Researcher: The target is nuclear transport factor 2 like export factor 2, from Tetrapoda: VITRLYTDDATLVWNGNAVSGQEALAKFFEMLPSSDFQVNSYDCQPVHEQATPNQTTVLVVTCGTVKFDGNKQQYFNQNFLLTEQTTNNNTVWKVMSDCLRFQESPISE

The starting binder is a 94-residue minibinder: SDEEFDEFIERFAENFAREMEEEFREEAKKKGRSDDEFERFRREIRKNLRRMLRLVRRFARRQSLSSEERKKRGKALFIALFLIKFRSEFAKLR

The two are predicted to dock like this:
């Protein structure tokens, strides 16, 4: 159900592991441990139309921290490509590409 | 104007949140989940809605963009932020 916000052929790469398609995505998100995400930095820009002809696509980049089940805080970055779709005179934004990586602190320790 | 965008994005976020809460409620009802679980979920959405709106509004102010571009990018950013926070919890409801 939440995957209705993803396109039919959407792909997630989660820390290097590829997941494609509505059913696989739904199962993957269902299996994740409880989490507490905090977005610290973000940006958003259109993808050049030469790269996605006849499609309005926006790149969203985020980074921040996450805790899973009260475990140690981790740093992450996550990027989305969202496309605008028109159905029945309504426009909706759906994710076509979703990529997350856990990472070391970007500054010092 | 900044005020015009703030009203737009708040209305968009409110409508989006209502839609997600309704969907959550329908699924919870089908599975015989308690009303307390729904109310907890609703409270979490509402708490985080203000934070997400703050982030999107701050983004929009940093940009020298047409009104239409602000709205487009604002909606996309809002949905991304929502998914980061809530997609796993929503998927587990089923």
């Amino acid at each position: 159900v939440i995957t209705r916000l993803y396109t039919d052929d959407a792909t997630l790469v989660w820390n290097g592991n590829a997941v494609s398609g509505q059913e696989a995505l739904a199962k993957f998100f269902e299996m994740l441990p409880s989490s507490d995400f905090q977005v610290n930095s973000y940006d958003c820009q259109p993808v050049h139309e030469q790269a996605t002809p006849n499609q309005t696509t926006v790149l969203v980049v985020t980074c921040g921290t996450v805790k899973f089940d009260g475990n140690k805080q981790q740093y992450f970055n996550q990027n989305f490509l969202l496309t605008e779709q028109t159905t029945n005179n309504n426009t909706v934004w759906k994710v076509m590409s979703d990529c997350l990586r856990f990472q070391e602190s970007p500054i010092s320790e | 104007s900044d005020e015009e965008f703030d009203e737009f994005i708040e209305r968009f976020a409110e409508n989006f949140a209502r839609e997600m809460e309704e969907e959550f409620r329908e699924e919870a009802k089908k599975k015989g989940r308690s009303d307390d679980e729904f109310e907890r979920f609703r409270r979490e959405i509402r708490k985080n809605l203000r934070r997400m709106l703050r982030l999107v509004r701050r983004f929009a102010r940093r940009q020298s963009l047409s009104s239409e571009e602000r709205k487009k990018r604002g909606k996309a950013l809002f949905i991304a932020l929502f998914l980061i926070k809530f997609r796993s919890e929503f998927a587990k409801l089923r």

Where do they meet?

Modeller: The binder's third helix lies across target strands bearing Val58, Val60, Phe80, Leu82 and Trp93, and reaches the target's Leu5, Tyr6 and Phe29. Its first helix meets the target's N-terminus, and its second lies by target Tyr42. Every structure and binding outcome here is computed, not measured.

Researcher: The first trial is R73L, in the binder's third helix. What happens?

Modeller: It is a better predicted binder and becomes the current lead. Arg73 packed against the target's Cys44 and Pro46. Leucine keeps both and adds Gln45 and Val58, suggesting that this largely nonpolar patch prefers a compact hydrocarbon to a long, charged side chain.

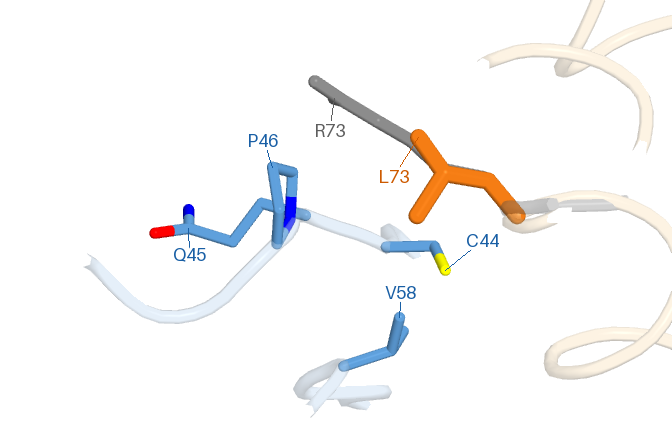
R73L beside target Cys44, Gln45, Pro46 and Val58, with the old side chain gray, the new one orange and target residues blue. In every panel, a dashed line is a polar contact in that particular model; only those that persist from model to model count as bonds in the text.

Researcher: What about L83Y, further along that helix?

Modeller: It ranks lower than the current lead. Leu83 rested on target Ile2, Leu5 and Tyr6. Tyrosine gives up Ile2, reaches Phe80 and Val95, and hydrogen-bonds to Tyr6 and Asp98. However, binder Arg87 loses its bond to Tyr6, so the larger ring may unsettle its neighbours.

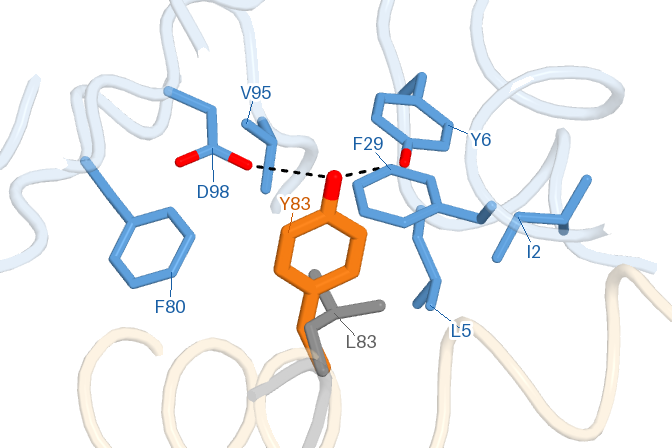
L83Y with target Ile2, Leu5, Tyr6, Phe80, Val95 and Asp98.

Researcher: And I79L together with L83F?

Modeller: Predicted affinity falls. Binder residue 79 keeps target Trp93 but loses Leu82, while Phe83 adds target Phe80 to leucine's contacts. Binder Arg87 again loses its bond to Tyr6. That hints at crowding by an aromatic ring, though either mutation could be responsible.

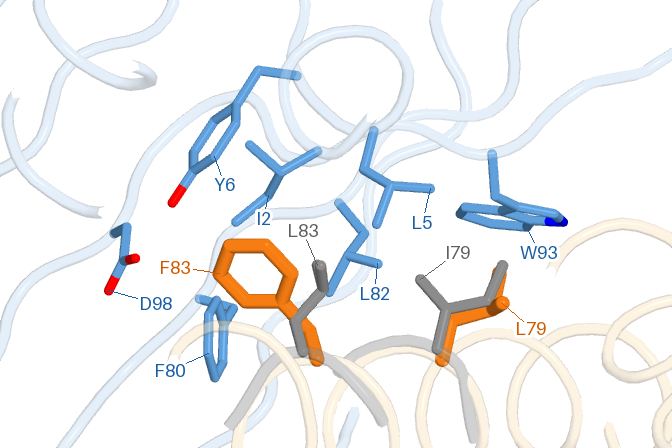
L83F and I79L with target Ile2, Leu5, Tyr6, Phe80, Leu82 and Trp93.

Researcher: How does I79V fare alone?

Modeller: It ranks about level, so the current lead stays. The shorter valine holds target Leu82 but lets go of Trp93, a contact that seems dispensable at this position.

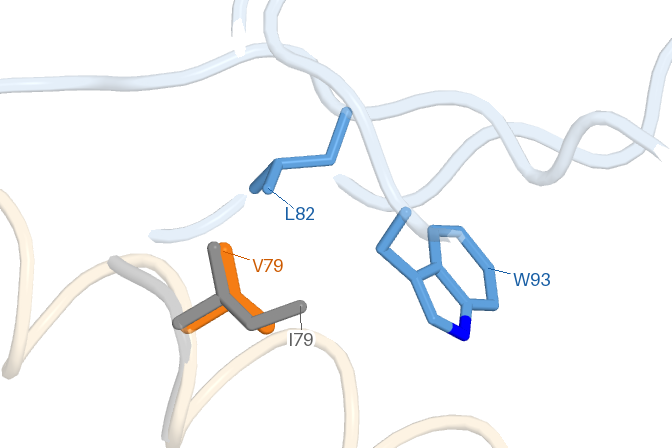
I79V beside target Leu82 and Trp93.

Researcher: What do A80L and K92R do together?

Modeller: The modelled interaction gets much weaker. Binder Ala80 sat against target Val60 and Phe80. Leucine also reaches Leu82, which binder Ile79 loses. Near the helix's end, Arg92 trades lysine's contacts with target Glu30 for Pro33 and Ser34. Extra bulk at 80 might push the helix away from the strands, but this trial cannot separate the mutations.

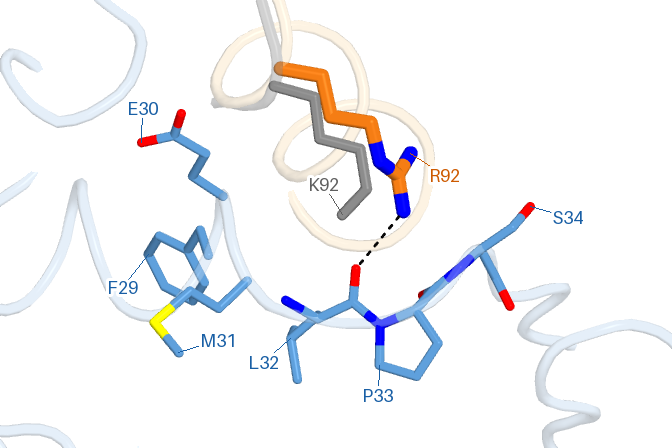
K92R with target Glu30, Leu32, Pro33 and Ser34.

Researcher: Take F59W, in the second helix, with K85V in the third.

Modeller: That is a poorer predicted binder. Trp59 keeps phenylalanine's contact with target Cys44, adds Tyr42 and hydrogen-bonds to Asp43. Valine cannot replace Lys85's salt bridge to target Asp36 or its bond to the Phe37 backbone, and makes no lasting contact. Those losses may outweigh the gains, or the tryptophan itself may fit poorly.

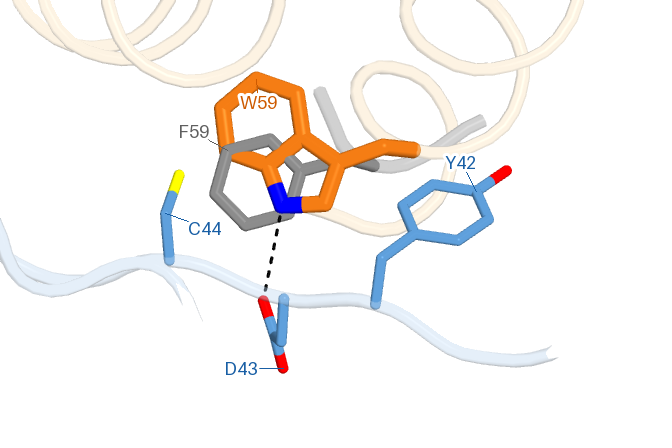
F59W beside target Tyr42, Asp43 and Cys44.

Researcher: What about A80S?

Modeller: Predicted affinity is essentially unchanged, and alanine stays. Serine touches the same target residues, Val60 and Phe80. Small size seems to matter more here than strict hydrophobicity.

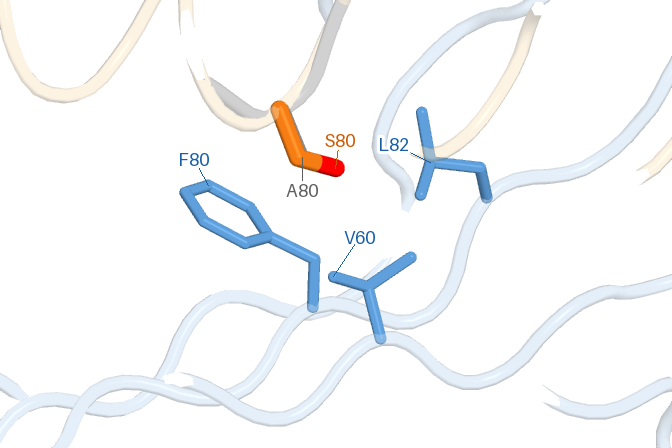
A80S with target Val60, Phe80 and Leu82.

Researcher: And F59V with L83K?

Modeller: It ranks far lower. The prediction settles on no reliable arrangement, so there are no new contacts to read. Shrinking the side chain on target Cys44 could hurt, as could placing a charge among target Ile2, Leu5 and Tyr6.

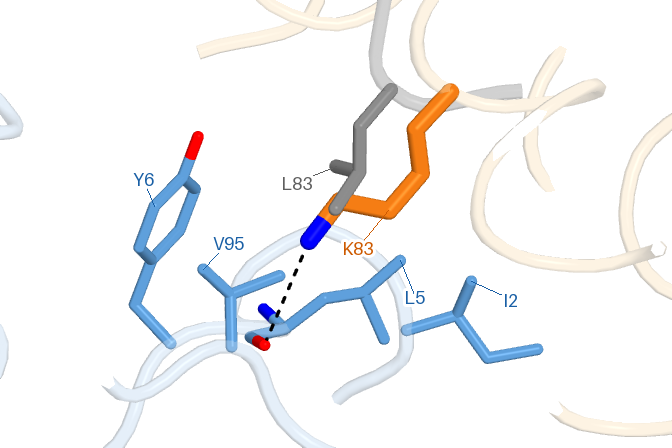
L83K with target Ile2, Leu5, Tyr6 and Val95.

Researcher: How about E23L, in the first helix, plus M52R in the second?

Modeller: The modelled interaction gets weaker. Glu23 formed a salt bridge with target Arg4 and a hydrogen bond to the Val1 backbone, whereas leucine merely leans on both. Binder residue 52 has no stable target contact before or after. Losing the charge pair is a plausible cause, though an indirect effect of Arg52 remains possible.

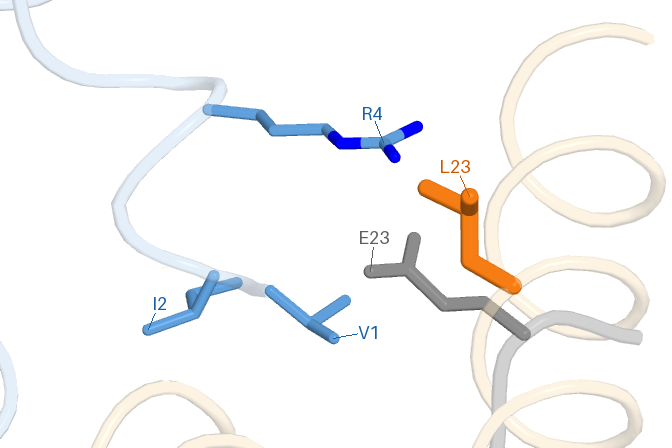
E23L beside target Val1, Ile2 and Arg4.

Researcher: What comes of K72A and S88T, both in the third helix?

Modeller: The ranking hardly moves, and neither is kept. Ala72 loses lysine's salt bridge to target Glu84 and only grazes Trp93. Thr88 bonds to target Ser35, replacing serine's contacts with Phe29 and Leu32. Either these contacts matter little or the changes offset each other.

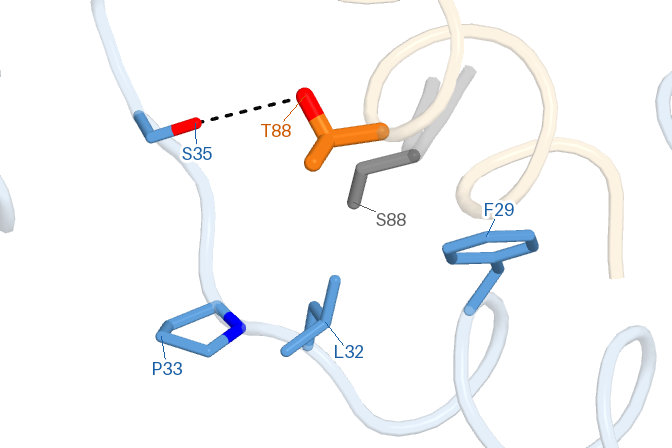
S88T with target Phe29, Leu32, Pro33 and Ser35.

Researcher: And I84Q in that helix, with R94S at the binder's tail?

Modeller: Predicted affinity rises, and both mutations join R73L in the current lead. Ile84 packed against target Phe37, Val39, Thr62 and Phe80. Glutamine keeps Phe37 and hydrogen-bonds to Thr62 and Gln78, while Ser94 only brushes target Val1, where arginine had packed. Satisfying polar groups in a mostly hydrophobic pocket may explain the gain, but neither mutation is tested alone. Binder Lys85 also loses its bridge to Asp36, so that pairing looks optional.

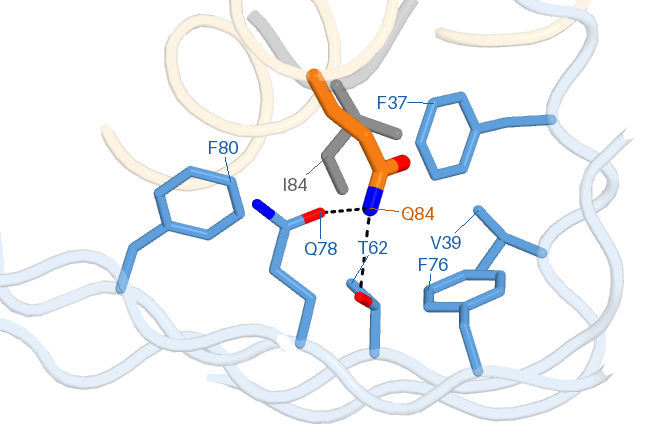
I84Q with target Phe37, Val39, Thr62, Gln78 and Phe80.

Researcher: What does F59H with L83K do to this lead?

Modeller: It makes a much poorer predicted binder. His59 keeps target Cys44 and adds Tyr42. Lys83 bonds to the backbones of target Leu5 and Trp93 but loses leucine's packing on Ile2 and Tyr6. Both designs with Lys83 fall steeply, suggesting a cost for burying charge there, although both also replace binder Phe59.

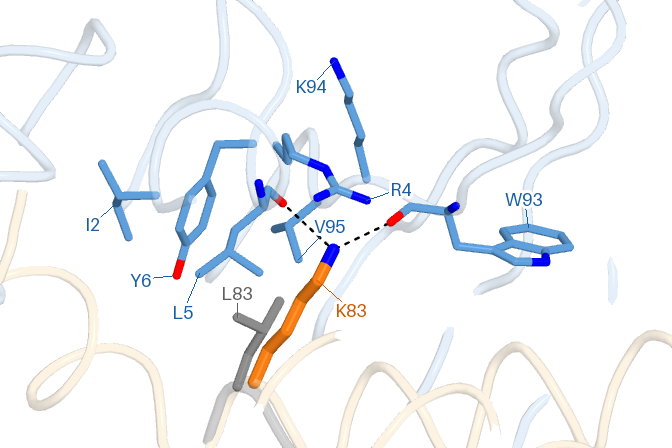
L83K with target Ile2, Leu5, Tyr6 and Trp93.

Researcher: What about L83A with R87S?

Modeller: Predicted affinity holds roughly steady, so the current lead stands. Ala83 still touches target Leu5 and Tyr6, though not Ile2. Ser87 keeps target Phe29 but loses arginine's bond to Tyr6 and salt bridge to Asp98. The contacts don't explain why this costs so little. It does suggest that losing Arg87's bond was not the main problem with the aromatics at 83.

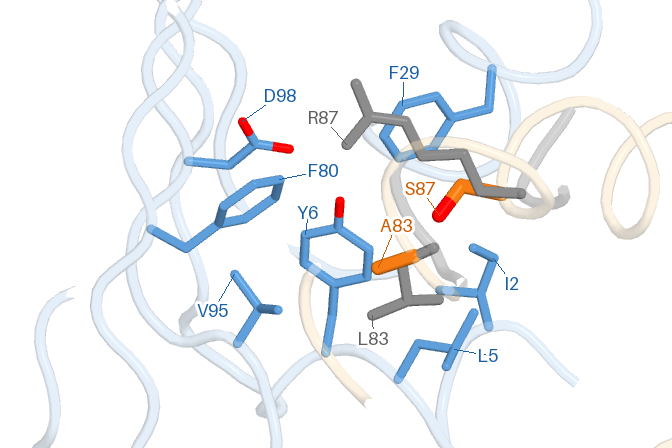
R87S and L83A with target Ile2, Leu5, Tyr6, Phe29 and Asp98.

Researcher: And A76V with Q84N?

Modeller: The pair ranks lower. Val76 adds target Leu82 to alanine's contacts with Val58 and Trp93. Asn84 keeps the bond to target Gln78 and touches Phe80, but loses Thr62 and Phe37. Asparagine may be too short to span the pocket, or valine too bulky against the strands.

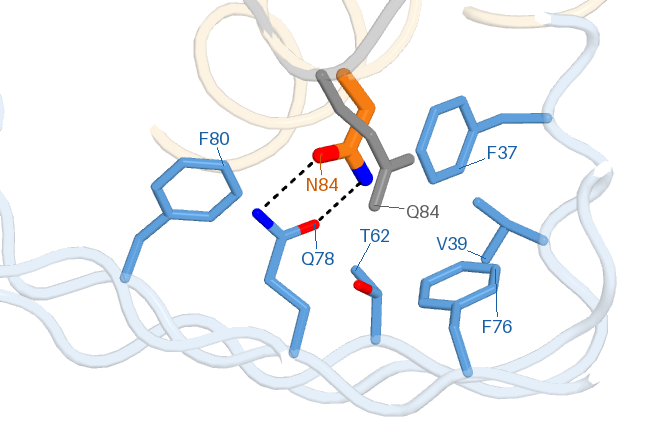
Q84N with target Phe37, Thr62, Gln78 and Phe80.

Researcher: How do K75L and R87I fare, in the same helix?

Modeller: The modelled interaction is about as strong as before, and neither is adopted. Leu75 packs against target Trp93, which lysine only skimmed. Ile87 replaces arginine's polar bonds with packing on target Ile2 and Tyr6, and retains Phe29. Position 87 apparently accepts quite different chemistries.

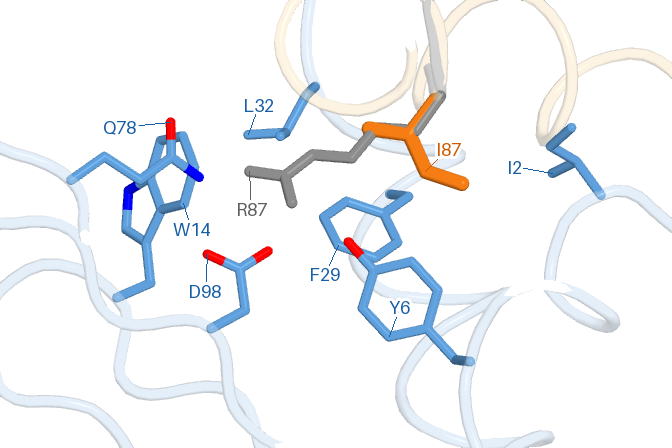
R87I with target Ile2, Tyr6, Phe29 and Asp98.

Researcher: What does I79V do on the current lead?

Modeller: Again it ranks about the same, and isoleucine stays. This time valine keeps both target Leu82 and Trp93, so either branched side chain seems adequate.

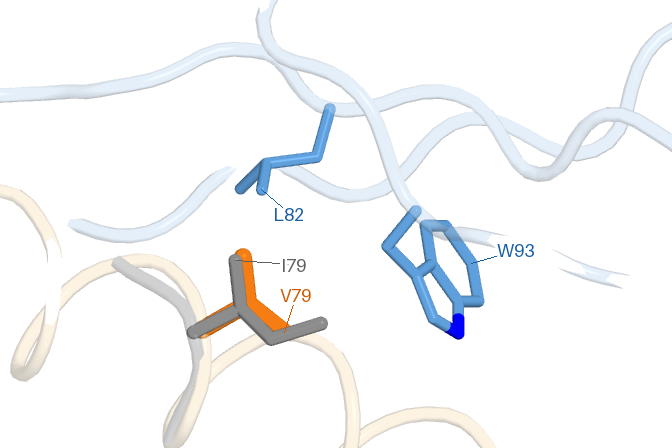
I79V against target Leu82 and Trp93.

Researcher: And R58V, in the second helix?

Modeller: Predicted affinity barely changes, and the mutation is dropped. Both arginine and valine scarcely reach target Tyr42, so there is probably little to gain or lose.

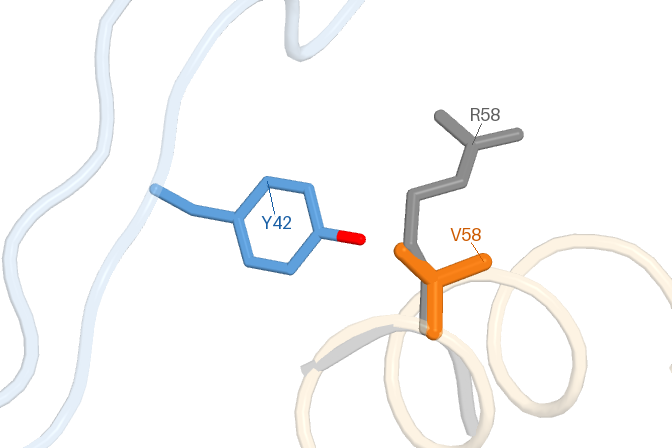
R58V near target Tyr42.

Researcher: What about K92R by itself?

Modeller: It ranks alongside the current lead without displacing it. Arginine keeps lysine's packing on target Glu30 and its bond to the Leu32 backbone, and swaps the Glu30 backbone bond for one to Ser34. This points to A80L as the likelier cause of the earlier large drop, although the lead has since changed.

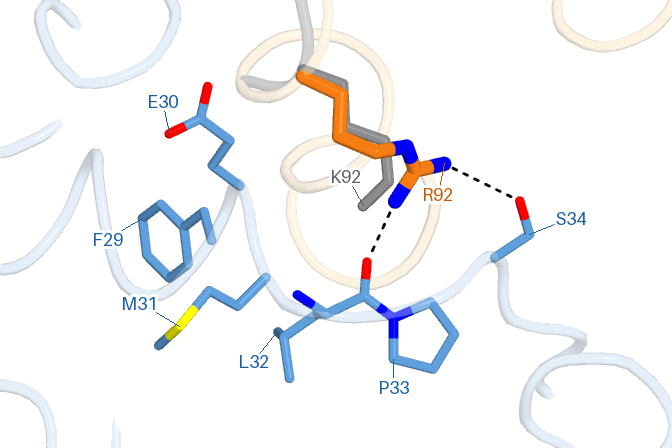
K92R beside target Glu30, Leu32 and Ser34.

Researcher: Which design comes out best overall?

Modeller: The one carrying R73L, I84Q and R94S, which ranks above the start and has a confidently predicted interface: SDEEFDEFIERFAENFAREMEEEFREEAKKKGRSDDEFERFRREIRKNLRRMLRLVRRFARRQSLSSEERKKLGKALFIALFLQKFRSEFAKLS

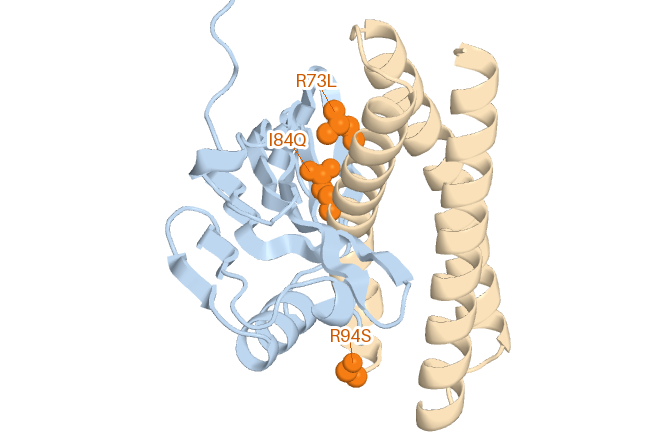
The final complex, with the target pale blue, the binder pale orange and side chains that differ from the start as orange spheres.

Researcher: So what does this target want from a binder?

Modeller: The predictions favor a helix fitted closely across its hydrophobic strands. Leucine at binder position 73, against target Cys44, Pro46 and Val58, is the one gain traced to a single mutation. They also favor alanine or serine at 80, over target Val60 and Phe80, and isoleucine or valine at 79, by target Leu82. Position 83 suits a modest aliphatic side chain against target Leu5 and Tyr6.

With less certainty, because the mutations came in pairs, they favor glutamine at 84 reaching target Thr62 and Gln78, alanine at 76, phenylalanine at 59 on target Cys44, and glutamate at 23 facing target Arg4. Binder positions 58, 72, 75, 87, 88 and 92 appear tolerant of the changes tried.

The predictions argue against bulk at 80 and against aromatic rings or lysine at 83. At this site, extra contacts often fail to raise predicted affinity, and a side chain that fits the available space seems to matter more.